# Nanobody mutations against a putative LytTR family DNA-binding protein

The target was a putative LytTR family DNA-binding protein from *Flavihumibacter petaseus* NBRC 106054.

Target sequence, possibly a single domain: MTVNRLIYFWVDRELIGVDPAHIIVLQADKAYTIVHLISNTSFQANGTLNTVLNKLPPDVFIRVHRSFAVALPYILKVNKKFVTMGKTDIAVGAQYYPDLVSKLAIIV

Starting nanobody, numbered sequentially along the chain: QVQLQESGGGLVQPGGSLRLSCAASGSISDYLAMGWYRQPPGKQREWVATIFAVGIIHYADSVKGRFAISRDNAKNTVYLQMNDLKPEDTAVYYCNANDLFPSSWGQGTQVTVSS

A model of the two together, with the target as the first chain:
């Protein structure tokens, strides 16, 4: 039997279960984190971006900016300034770029 | 923003099949995702399937193994092949183009599964 199918976030007074494969982007919002899902929906979870990231699979999610973390499987392009996942690019903070590149499977 | 128009809905018997099409007025190839959603009678709109620019595909549990999403970027068209249809699949089906910010929706196409 599979045991750990969902990860639970506090949203207001409820626990909301989410399959981590359904998370595309995590966005810091003061003391909260906006969780963007594959279903074209989002919700505001209790917890800072760092707190949320510490509870997510570290080989799947990577912080790219003080305000953003992204799910690696959905990345199309990366440069020093941006991660491209669709038409809208996500900014990369300079201090996060080396760690981001280290997680990519780069063919030399 | 891209304009989306669904077609291919209709009345079908349980166990039957339909193929929905979503024609876009412009390029869909670089949107984060294209998706299908449905609104059953008297219920809120629910997610059905998503195909990402990277090629990853996800389905709602209720349609896995029965529905298949695909796209043809040259024709700017997204498809939903629906097999083994059940009465609970009855809904208005909507196409969506998603780029994390305001997304584009089609007008919807009615699918009715009834004996």
């Amino acid at each position: 039997m599979t045991v750990n199918r969902l990860i639970y976030f506090w949203v207001d007074r409820e626990l909301i279960g989410v399959d981590p494969a359904h998370i595309i982007v995590l966005q810091a919002d003061k003391a909260y984190t906006i969780v963007h899902l594959i279903s074209n929906t989002s919700f505001q979870a209790n917890g800072t971006l760092n707190t949320v990231l510490n509870k997510l699979p570290p080989d799947v999610f990577i912080r790219v900016h003080r305000s953003f973390a992204v799910a690696l499987p959905y990345i199309l392009k990366v440069n020093k300034k941006f991660v491209t996942m669709g038409k809208t690019d996500i900014a990369v903070g300079a201090q996060y770029y080396p760690d981001l590149v280290s997680k990519l499977a780069i063919i030399v | 923003q891209v304009q989306l128009q669904e077609s291919g809905g209709g009345l079908v018997q349980p166990g039957g099949s339909l193929r929905l099409s979503c024609a876009a007025s412009g390029s869909i190839s670089d949107y984060l995702a294209m998706g299908w959603y449905r609104q059953p009678p008297g219920k809120q709109r629910e997610w059905v399937a998503t195909i990402f620019a990277v090629g990853i595909i996800h389905y709602a549990d209720s349609v896995k193994g029965r529905f298949a999403i695909s796209r043809d970027n040259a024709k700017n068209t997204v498809y939903l092949q629906m097999n083994d249809l059940k009465p609970e699949d009855t809904a208005v089906y909507y196409c969506n183009a998603n780029d994390l910010f305001p997304s584009s929706w089609g007008q919807g196409t009615q699918v009715t599964v009834s004996s």

All structures and outcomes here came from computational prediction, with nothing measured in the laboratory.

## Trial 1

The binder received lysine in place of Tyr31 (CDR1) and aspartate in place of Leu100 (CDR3), which had rested on target Lys87 and Val25, respectively. The pair was predicted to weaken binding greatly, so the starting design remained the running best. No reliable complex emerged, perhaps because one new charge faced a like charge and the other a nonpolar surface.

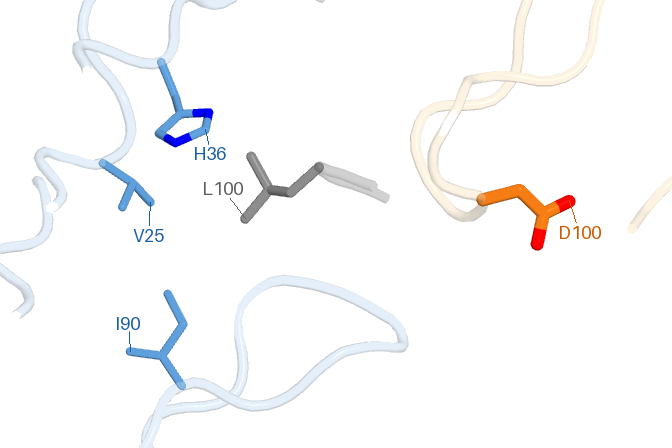
Aspartate in place of Leu100, overlaid on the earlier pose, with the old side chain gray, the new orange, and target Val25, His36 and Ile90 blue. Dashes in these pictures mark polar contacts in a single prediction; some don't hold up in repeat predictions, and the text doesn't count them.

## Trial 2

Glutamine went in place of Ile56 (CDR2), which lay against target Pro73 and Tyr74, and glutamate in place of Phe101 (CDR3), which grazed target Thr88. The variant scored below the running best. Gln56 only skimmed the two rings and Glu101 brushed target Asn40, which lost its hydrogen bond with binder Asn98. Either looser packing or that lost bond could have contributed.

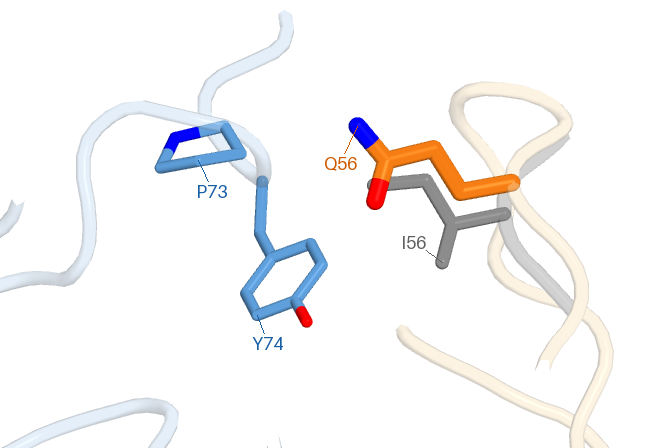
Glutamine in place of Ile56, with target Pro73 and Tyr74.

## Trial 3

This trial put glutamine in place of Asp99 (CDR3), which nestled against target Lys87 and Thr88, hydrogen-bonding to both backbones and the threonine side chain. The result was a predicted loss, with no dependable binding geometry. A longer, neutral amide probably could not reproduce the short carboxylate's bonds.

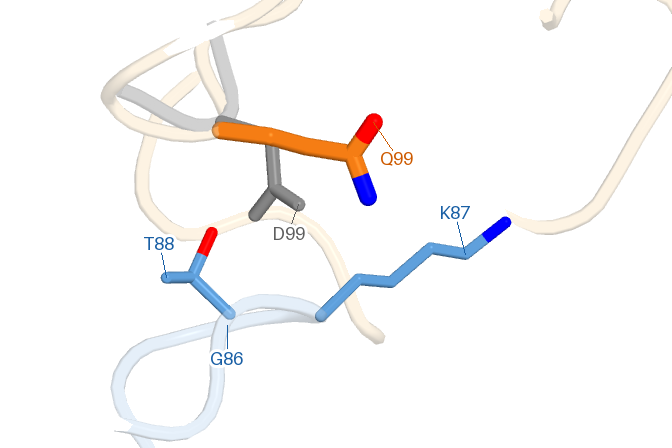
Glutamine in place of Asp99, with target Gly86, Lys87 and Thr88.

## Trial 4

With isoleucine in place of His58 (CDR2), the binder changed a residue that touched target Ile38 and hydrogen-bonded to target Tyr74. It was predicted to bind far worse and could not be placed reliably. Isoleucine's side chain cannot hydrogen-bond, so the link to the tyrosine may have mattered.

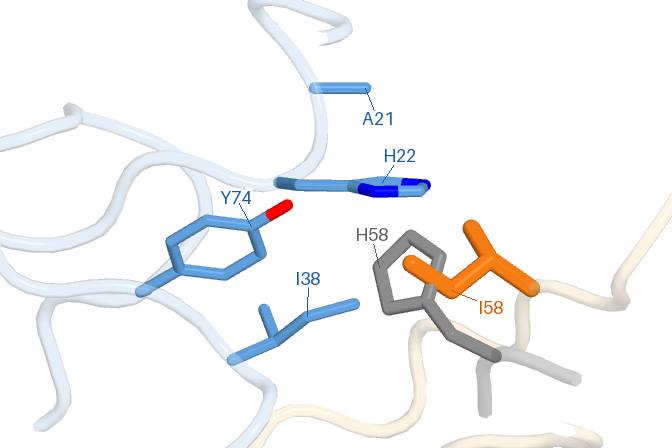
Isoleucine in place of His58, with target Ala21, His22, Ile38 and Tyr74.

## Trial 5

The mutations were methionine in place of Leu32 (CDR1), which contacted target Ile24 and Met85, and tyrosine in place of Asn96 (CDR3), which hydrogen-bonded to target Asn40. Together they were predicted to strengthen binding, and both entered the running best. Met32 kept the same partners, Tyr96 leaned on Asn40 without the hydrogen bond, and binder Trp47 left target His22. Methionine's flexibility or the ring's broad surface may have improved the fit.

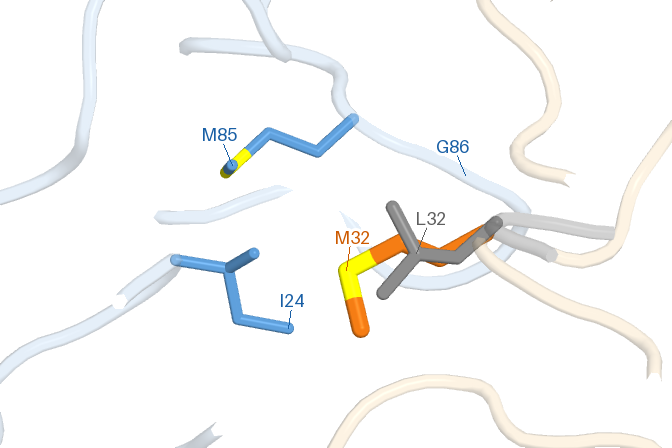
Methionine in place of Leu32, with target Ile24, Met85 and Gly86.

## Trial 6

CDR3 took serine in place of Asn98, which touched and hydrogen-bonded to target Asn40, and threonine in place of Leu100, then against target Val25 and His36. A large predicted loss followed, and the pose was uncertain. Both replacements were shorter and may have fallen short of their partners.

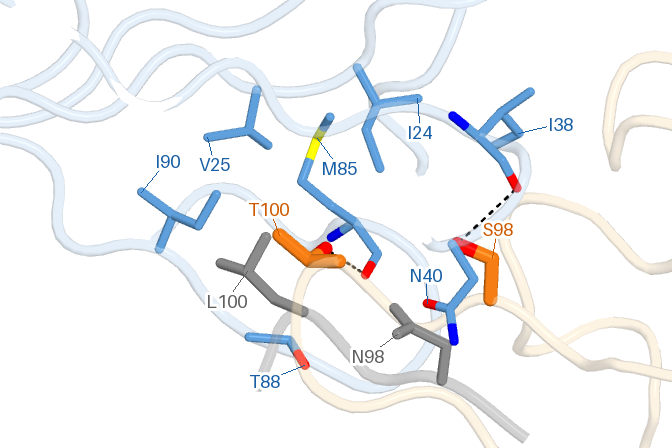
Threonine in place of Leu100 and serine in place of Asn98, with target Ile24, Val25, Ile38, Asn40, Met85, Thr88 and Ile90.

## Trial 7

Glycine in place of Val54 (CDR2), a neighbor of target Tyr74 and Leu76, accompanied glutamine in place of Asp99, the binder's link to target Lys87 and Thr88. The variant scored far below the running best, without a credible pose. Glutamine had already scored lower alone, and removing valine's nonpolar side chain plausibly added to the cost.

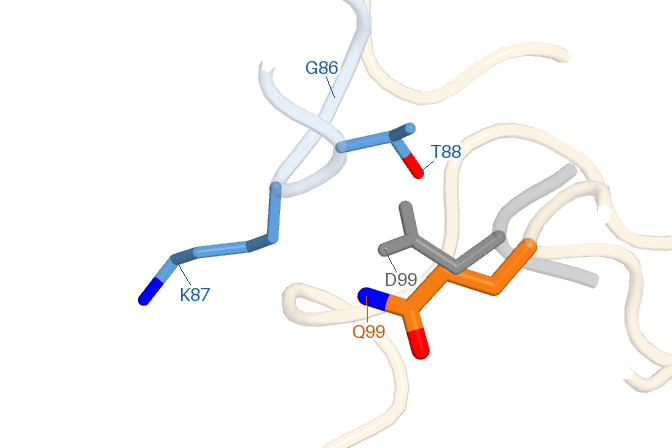
Glutamine in place of Asp99, with target Gly86, Lys87 and Thr88.

## Trial 8

The sole mutation was tyrosine in place of Phe52 (CDR2), whose ring sat among target Ile24, Ile38 and Tyr74. It was predicted to weaken binding sharply, leaving the binder's position unresolved. The added hydroxyl may have been hard to accommodate in this largely nonpolar site.

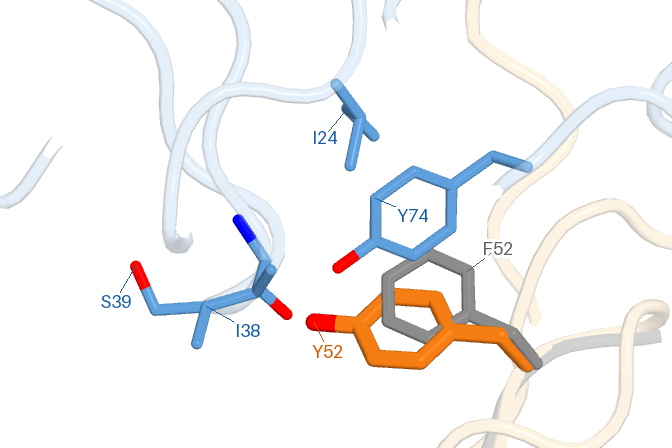
Tyrosine in place of Phe52, overlaid on the earlier pose, with target Ile24, Ile38, Ser39 and Tyr74.

## Trial 9

The binder carried glutamine in place of Ala53 (CDR2), which touched target Leu76, and proline in place of Asp99, which bonded to target Lys87 and Thr88. It was predicted to bind much worse, and no trustworthy complex formed. Proline lacks the carboxylate and constrains the loop, while glutamine may have crowded the leucine.

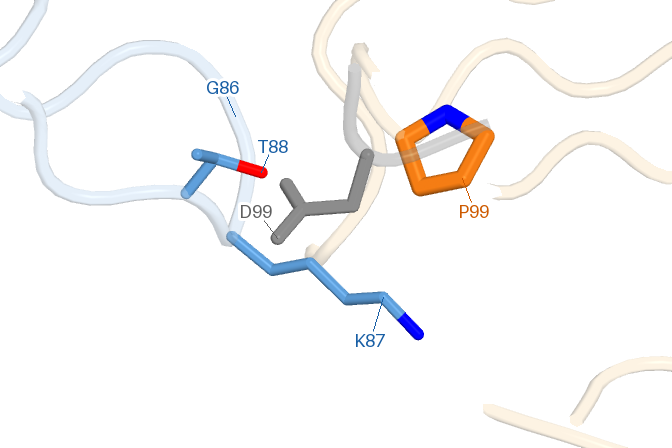
Proline in place of Asp99, with target Gly86, Lys87 and Thr88.

## Trial 10

Asparagine went in place of Asp30 (CDR1), which touched target Lys87 and shared a backbone hydrogen bond with it, and glutamine in place of Asn98, which bonded to target Asn40. This was a predicted gain, and both mutations joined the running best. Asn30 preserved the Lys87 contacts. Gln98 rested on Asn40 and hydrogen-bonded to the backbone of target Leu37, while binder Phe101 settled onto target Thr88. Glutamine's extra reach may have helped, although neither mutation was tried alone.

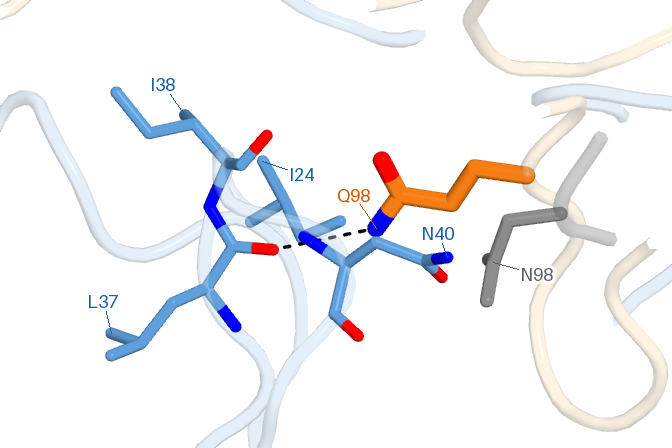
Glutamine in place of Asn98, with target Ile24, Leu37, Ile38 and Asn40.

## Trial 11

This trial combined glutamate in place of Tyr31 with glutamine in place of Tyr96, changing binder rings that lay on target Lys87 and Asn40, respectively. The variant scored well below the running best and had no dependable pose. Any attraction between glutamate and the lysine apparently could not offset the lost aromatic surfaces.

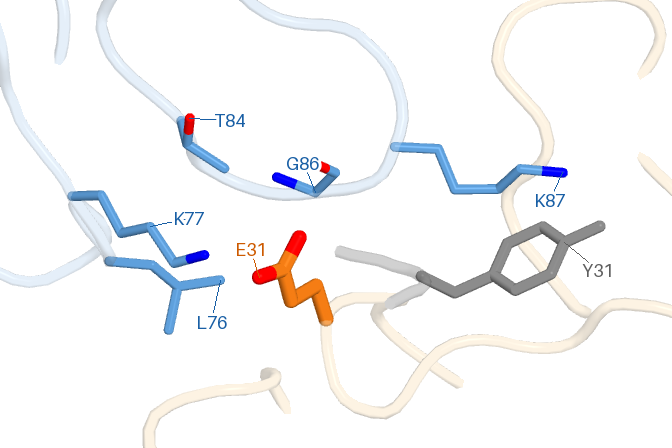
Glutamate in place of Tyr31, overlaid on the earlier pose, with target Leu76, Lys77, Thr84, Gly86 and Lys87.

## Trial 12

The binder had threonine in place of Val54, beside target Tyr74 and Leu76, and valine in place of Leu100, which then touched target Val25, His36, Thr88 and Ile90. The pair was predicted to weaken binding. Thr54 kept its neighbors, but Val100 no longer reached Val25 or His36. That shortfall, or the new hydroxyl beside Leu76, may have outweighed fresh contacts from binder Trp47 and Tyr96.

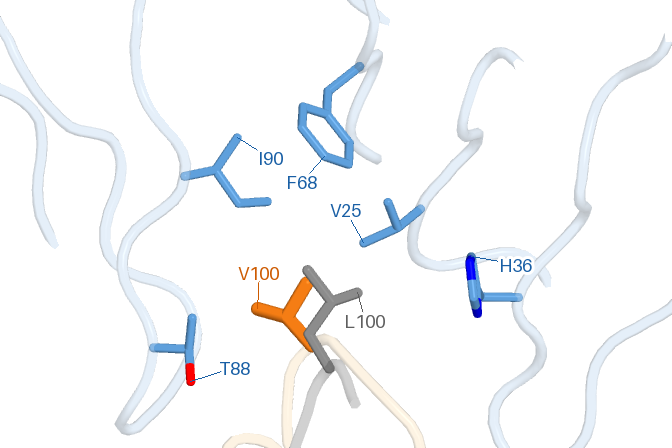
Valine in place of Leu100, with target Val25, His36, Phe68, Thr88 and Ile90.

## Trial 13

CDR2 received asparagine in place of Thr50, which hydrogen-bonded to the backbone of target Ile38, and tyrosine in place of Phe52, among target Ile24, Ile38 and Tyr74. The design was predicted to bind worse. Both new residues bonded to the Ile38 backbone, and Tyr52 retained the ring's contacts. However, binder Trp47, Gln98 and Leu100 lost their links to target Ile38, Leu37 and His36, respectively, suggesting that fitting the pair disturbed the surrounding interface.

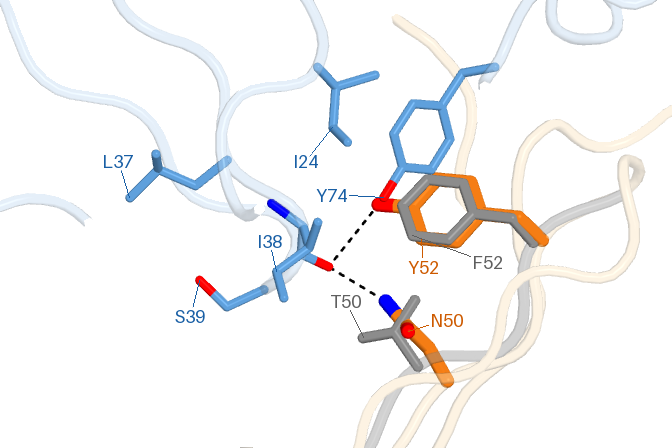
Tyrosine in place of Phe52 and asparagine in place of Thr50, with target Ile24, Leu37, Ile38, Ser39 and Tyr74.

## Trial 14

Isoleucine in place of Thr50, the binder's hydrogen-bond partner for the target Ile38 backbone, came with arginine in place of Ala53, next to target Leu76. The predicted loss was large, and the complex was poorly defined. Isoleucine lacks the hydroxyl, and arginine may have been too bulky or too charged beside the leucine.

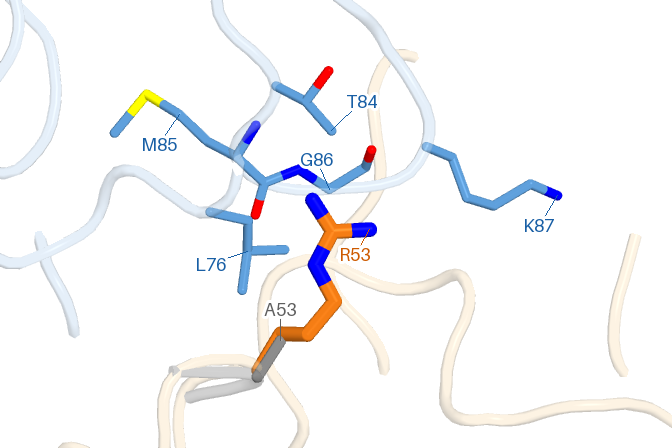
Arginine in place of Ala53, overlaid on the earlier pose, with target Leu76, Thr84, Met85, Gly86 and Lys87.

## Trial 15

CDR3 was given glutamate in place of Gln98, which touched target Asn40 and bonded to the target Leu37 backbone, and serine in place of Phe101, which rested on target Thr88. The variant scored far below the running best, with no convincing pose. Glutamate cannot donate a hydrogen bond to a backbone carbonyl and serine offers little surface, so either could have been responsible.

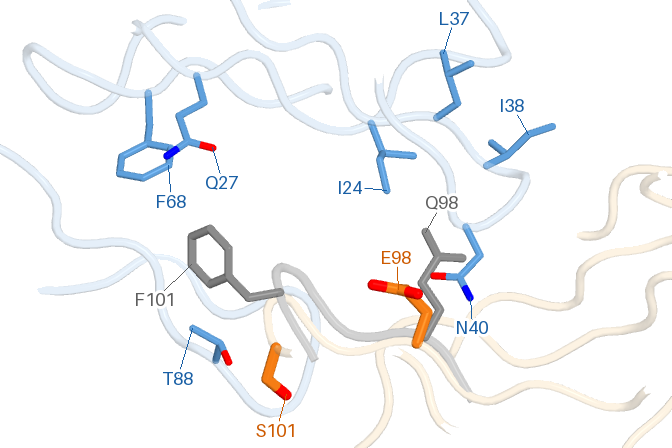
Glutamate in place of Gln98 and serine in place of Phe101, overlaid on the earlier pose, with target Ile24, Gln27, Leu37, Ile38, Asn40, Phe68 and Thr88.

## Trial 16

Tyrosine in place of Phe52 was tried alone in the updated running best, where the phenylalanine still contacted target Ile24, Ile38 and Tyr74. It was predicted to bind far worse. No reliable pose emerged, unlike in the pairing with binder Asn50, suggesting that room for the hydroxyl depended on its neighbors.

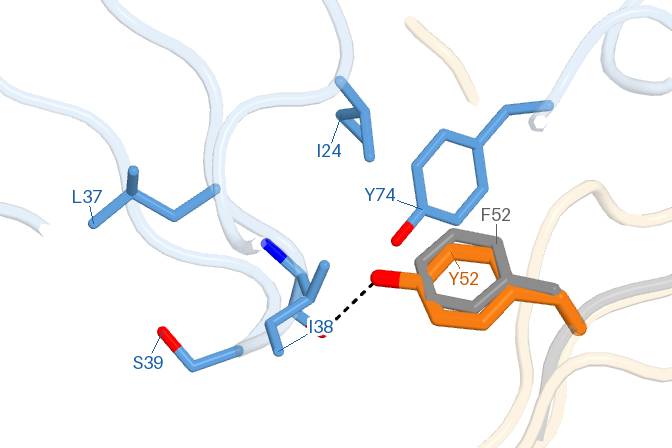
Tyrosine in place of Phe52, with target Ile24, Leu37, Ile38, Ser39 and Tyr74.

## Trial 17

The binder next took methionine in place of Phe52, again amid target Ile24, Ile38 and Tyr74. The mutation was predicted to strengthen binding and was carried into the running best. Met52 kept those partners. Binder Trp47 regained target His22, Thr50 closed on target Ile38, and Tyr96 bonded to that residue's backbone, though binder Ile56 left target Pro73. A slimmer, flexible nonpolar side chain probably let the surfaces settle together.

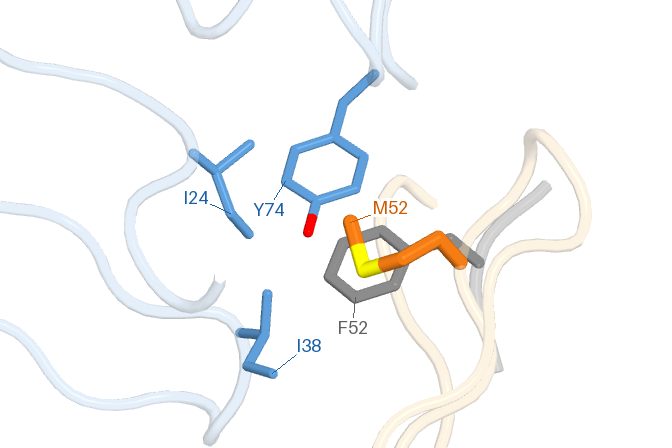
Methionine in place of Phe52, with target Ile24, Ile38 and Tyr74.

## Trial 18

Serine went in place of Tyr31, which lay along target Lys87, and asparagine in place of Asp99, which bonded to target Lys87 and Thr88. These mutations brought a large predicted loss and an unresolved pose. Asparagine kept aspartate's shape without its charge, but the missing tyrosine ring could equally have been the cause.

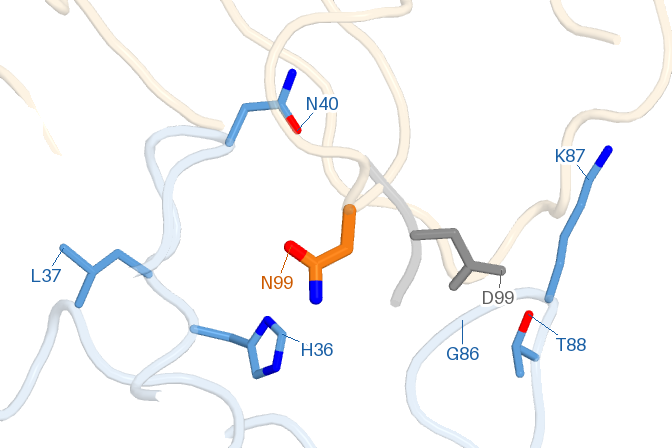
Asparagine in place of Asp99, overlaid on the earlier pose, with target His36, Leu37, Asn40, Gly86, Lys87 and Thr88.

## Trial 19

The binder received leucine in place of Tyr31, against target Lys87, and asparagine in place of Leu100, by then among target Val25, His36, Phe68 and Ile90. It scored far below the running best and could not be positioned with confidence. An amide probably suited that mostly nonpolar patch poorly, and leucine may not have matched tyrosine's flat face.

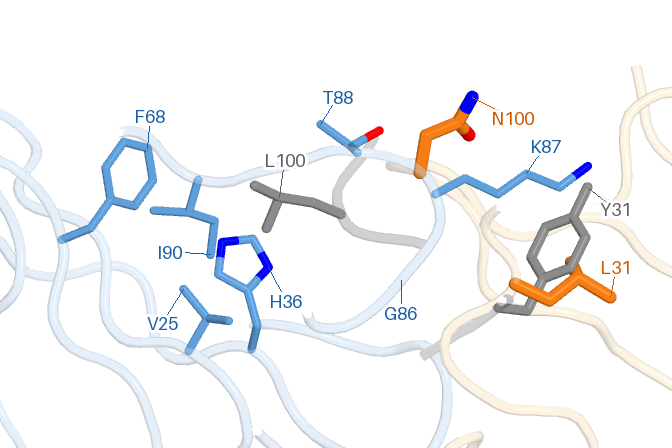
Asparagine in place of Leu100 and leucine in place of Tyr31, overlaid on the earlier pose, with target Val25, His36, Phe68, Gly86, Lys87, Thr88 and Ile90.

## The overall best design

The best design came from trial 17 and differed from the start by Asn30, Met32, Met52, Tyr96 and Gln98. It was predicted to bind far better than the starting nanobody, with moderate confidence in the modelled interface.

Final sequence: QVQLQESGGGLVQPGGSLRLSCAASGSISNYMAMGWYRQPPGKQREWVATIMAVGIIHYADSVKGRFAISRDNAKNTVYLQMNDLKPEDTAVYYCYAQDLFPSSWGQGTQVTVSS

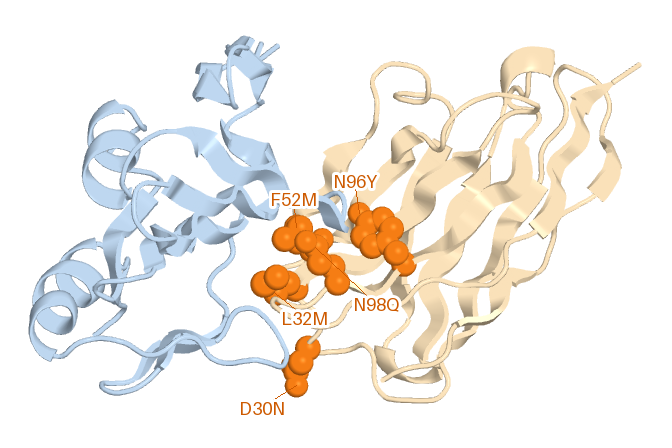
The whole final complex, with the target pale blue, the binder pale orange and the side chains that differ from the start as orange spheres.

## What the predictions favored

The predictions favored nonpolar side chains on the target's hydrophobic patches: binder Met52 among target Ile24, Ile38 and Tyr74, binder Met32 on target Ile24 and Met85, and binder Leu100 among target Val25, His36, Phe68 and Ile90. Compact binder residues Ala53 and Val54 covered target Leu76, with binder Ile56 on target Tyr74.

They also favored well-placed hydrogen bonds. Binder Thr50, Tyr96 and Gln98 engaged the target backbone from Leu37 to Asn40, beside the unvaried framework residues Tyr37 and Trp47. Binder His58 bonded to target Tyr74, and binder Asp99 held target Lys87 and Thr88, flanked by the binder's Tyr31 and Phe101 rings.

The clearest binder changes to avoid were tyrosine at 52, isoleucine at 58 and glutamine at 99, each a predicted loss alone. Shorter or polar residues at 100, bulky ones at 53 and removal of the rings at 31 or 101 also accompanied predicted losses, but only in pairs, so their individual effects remained uncertain.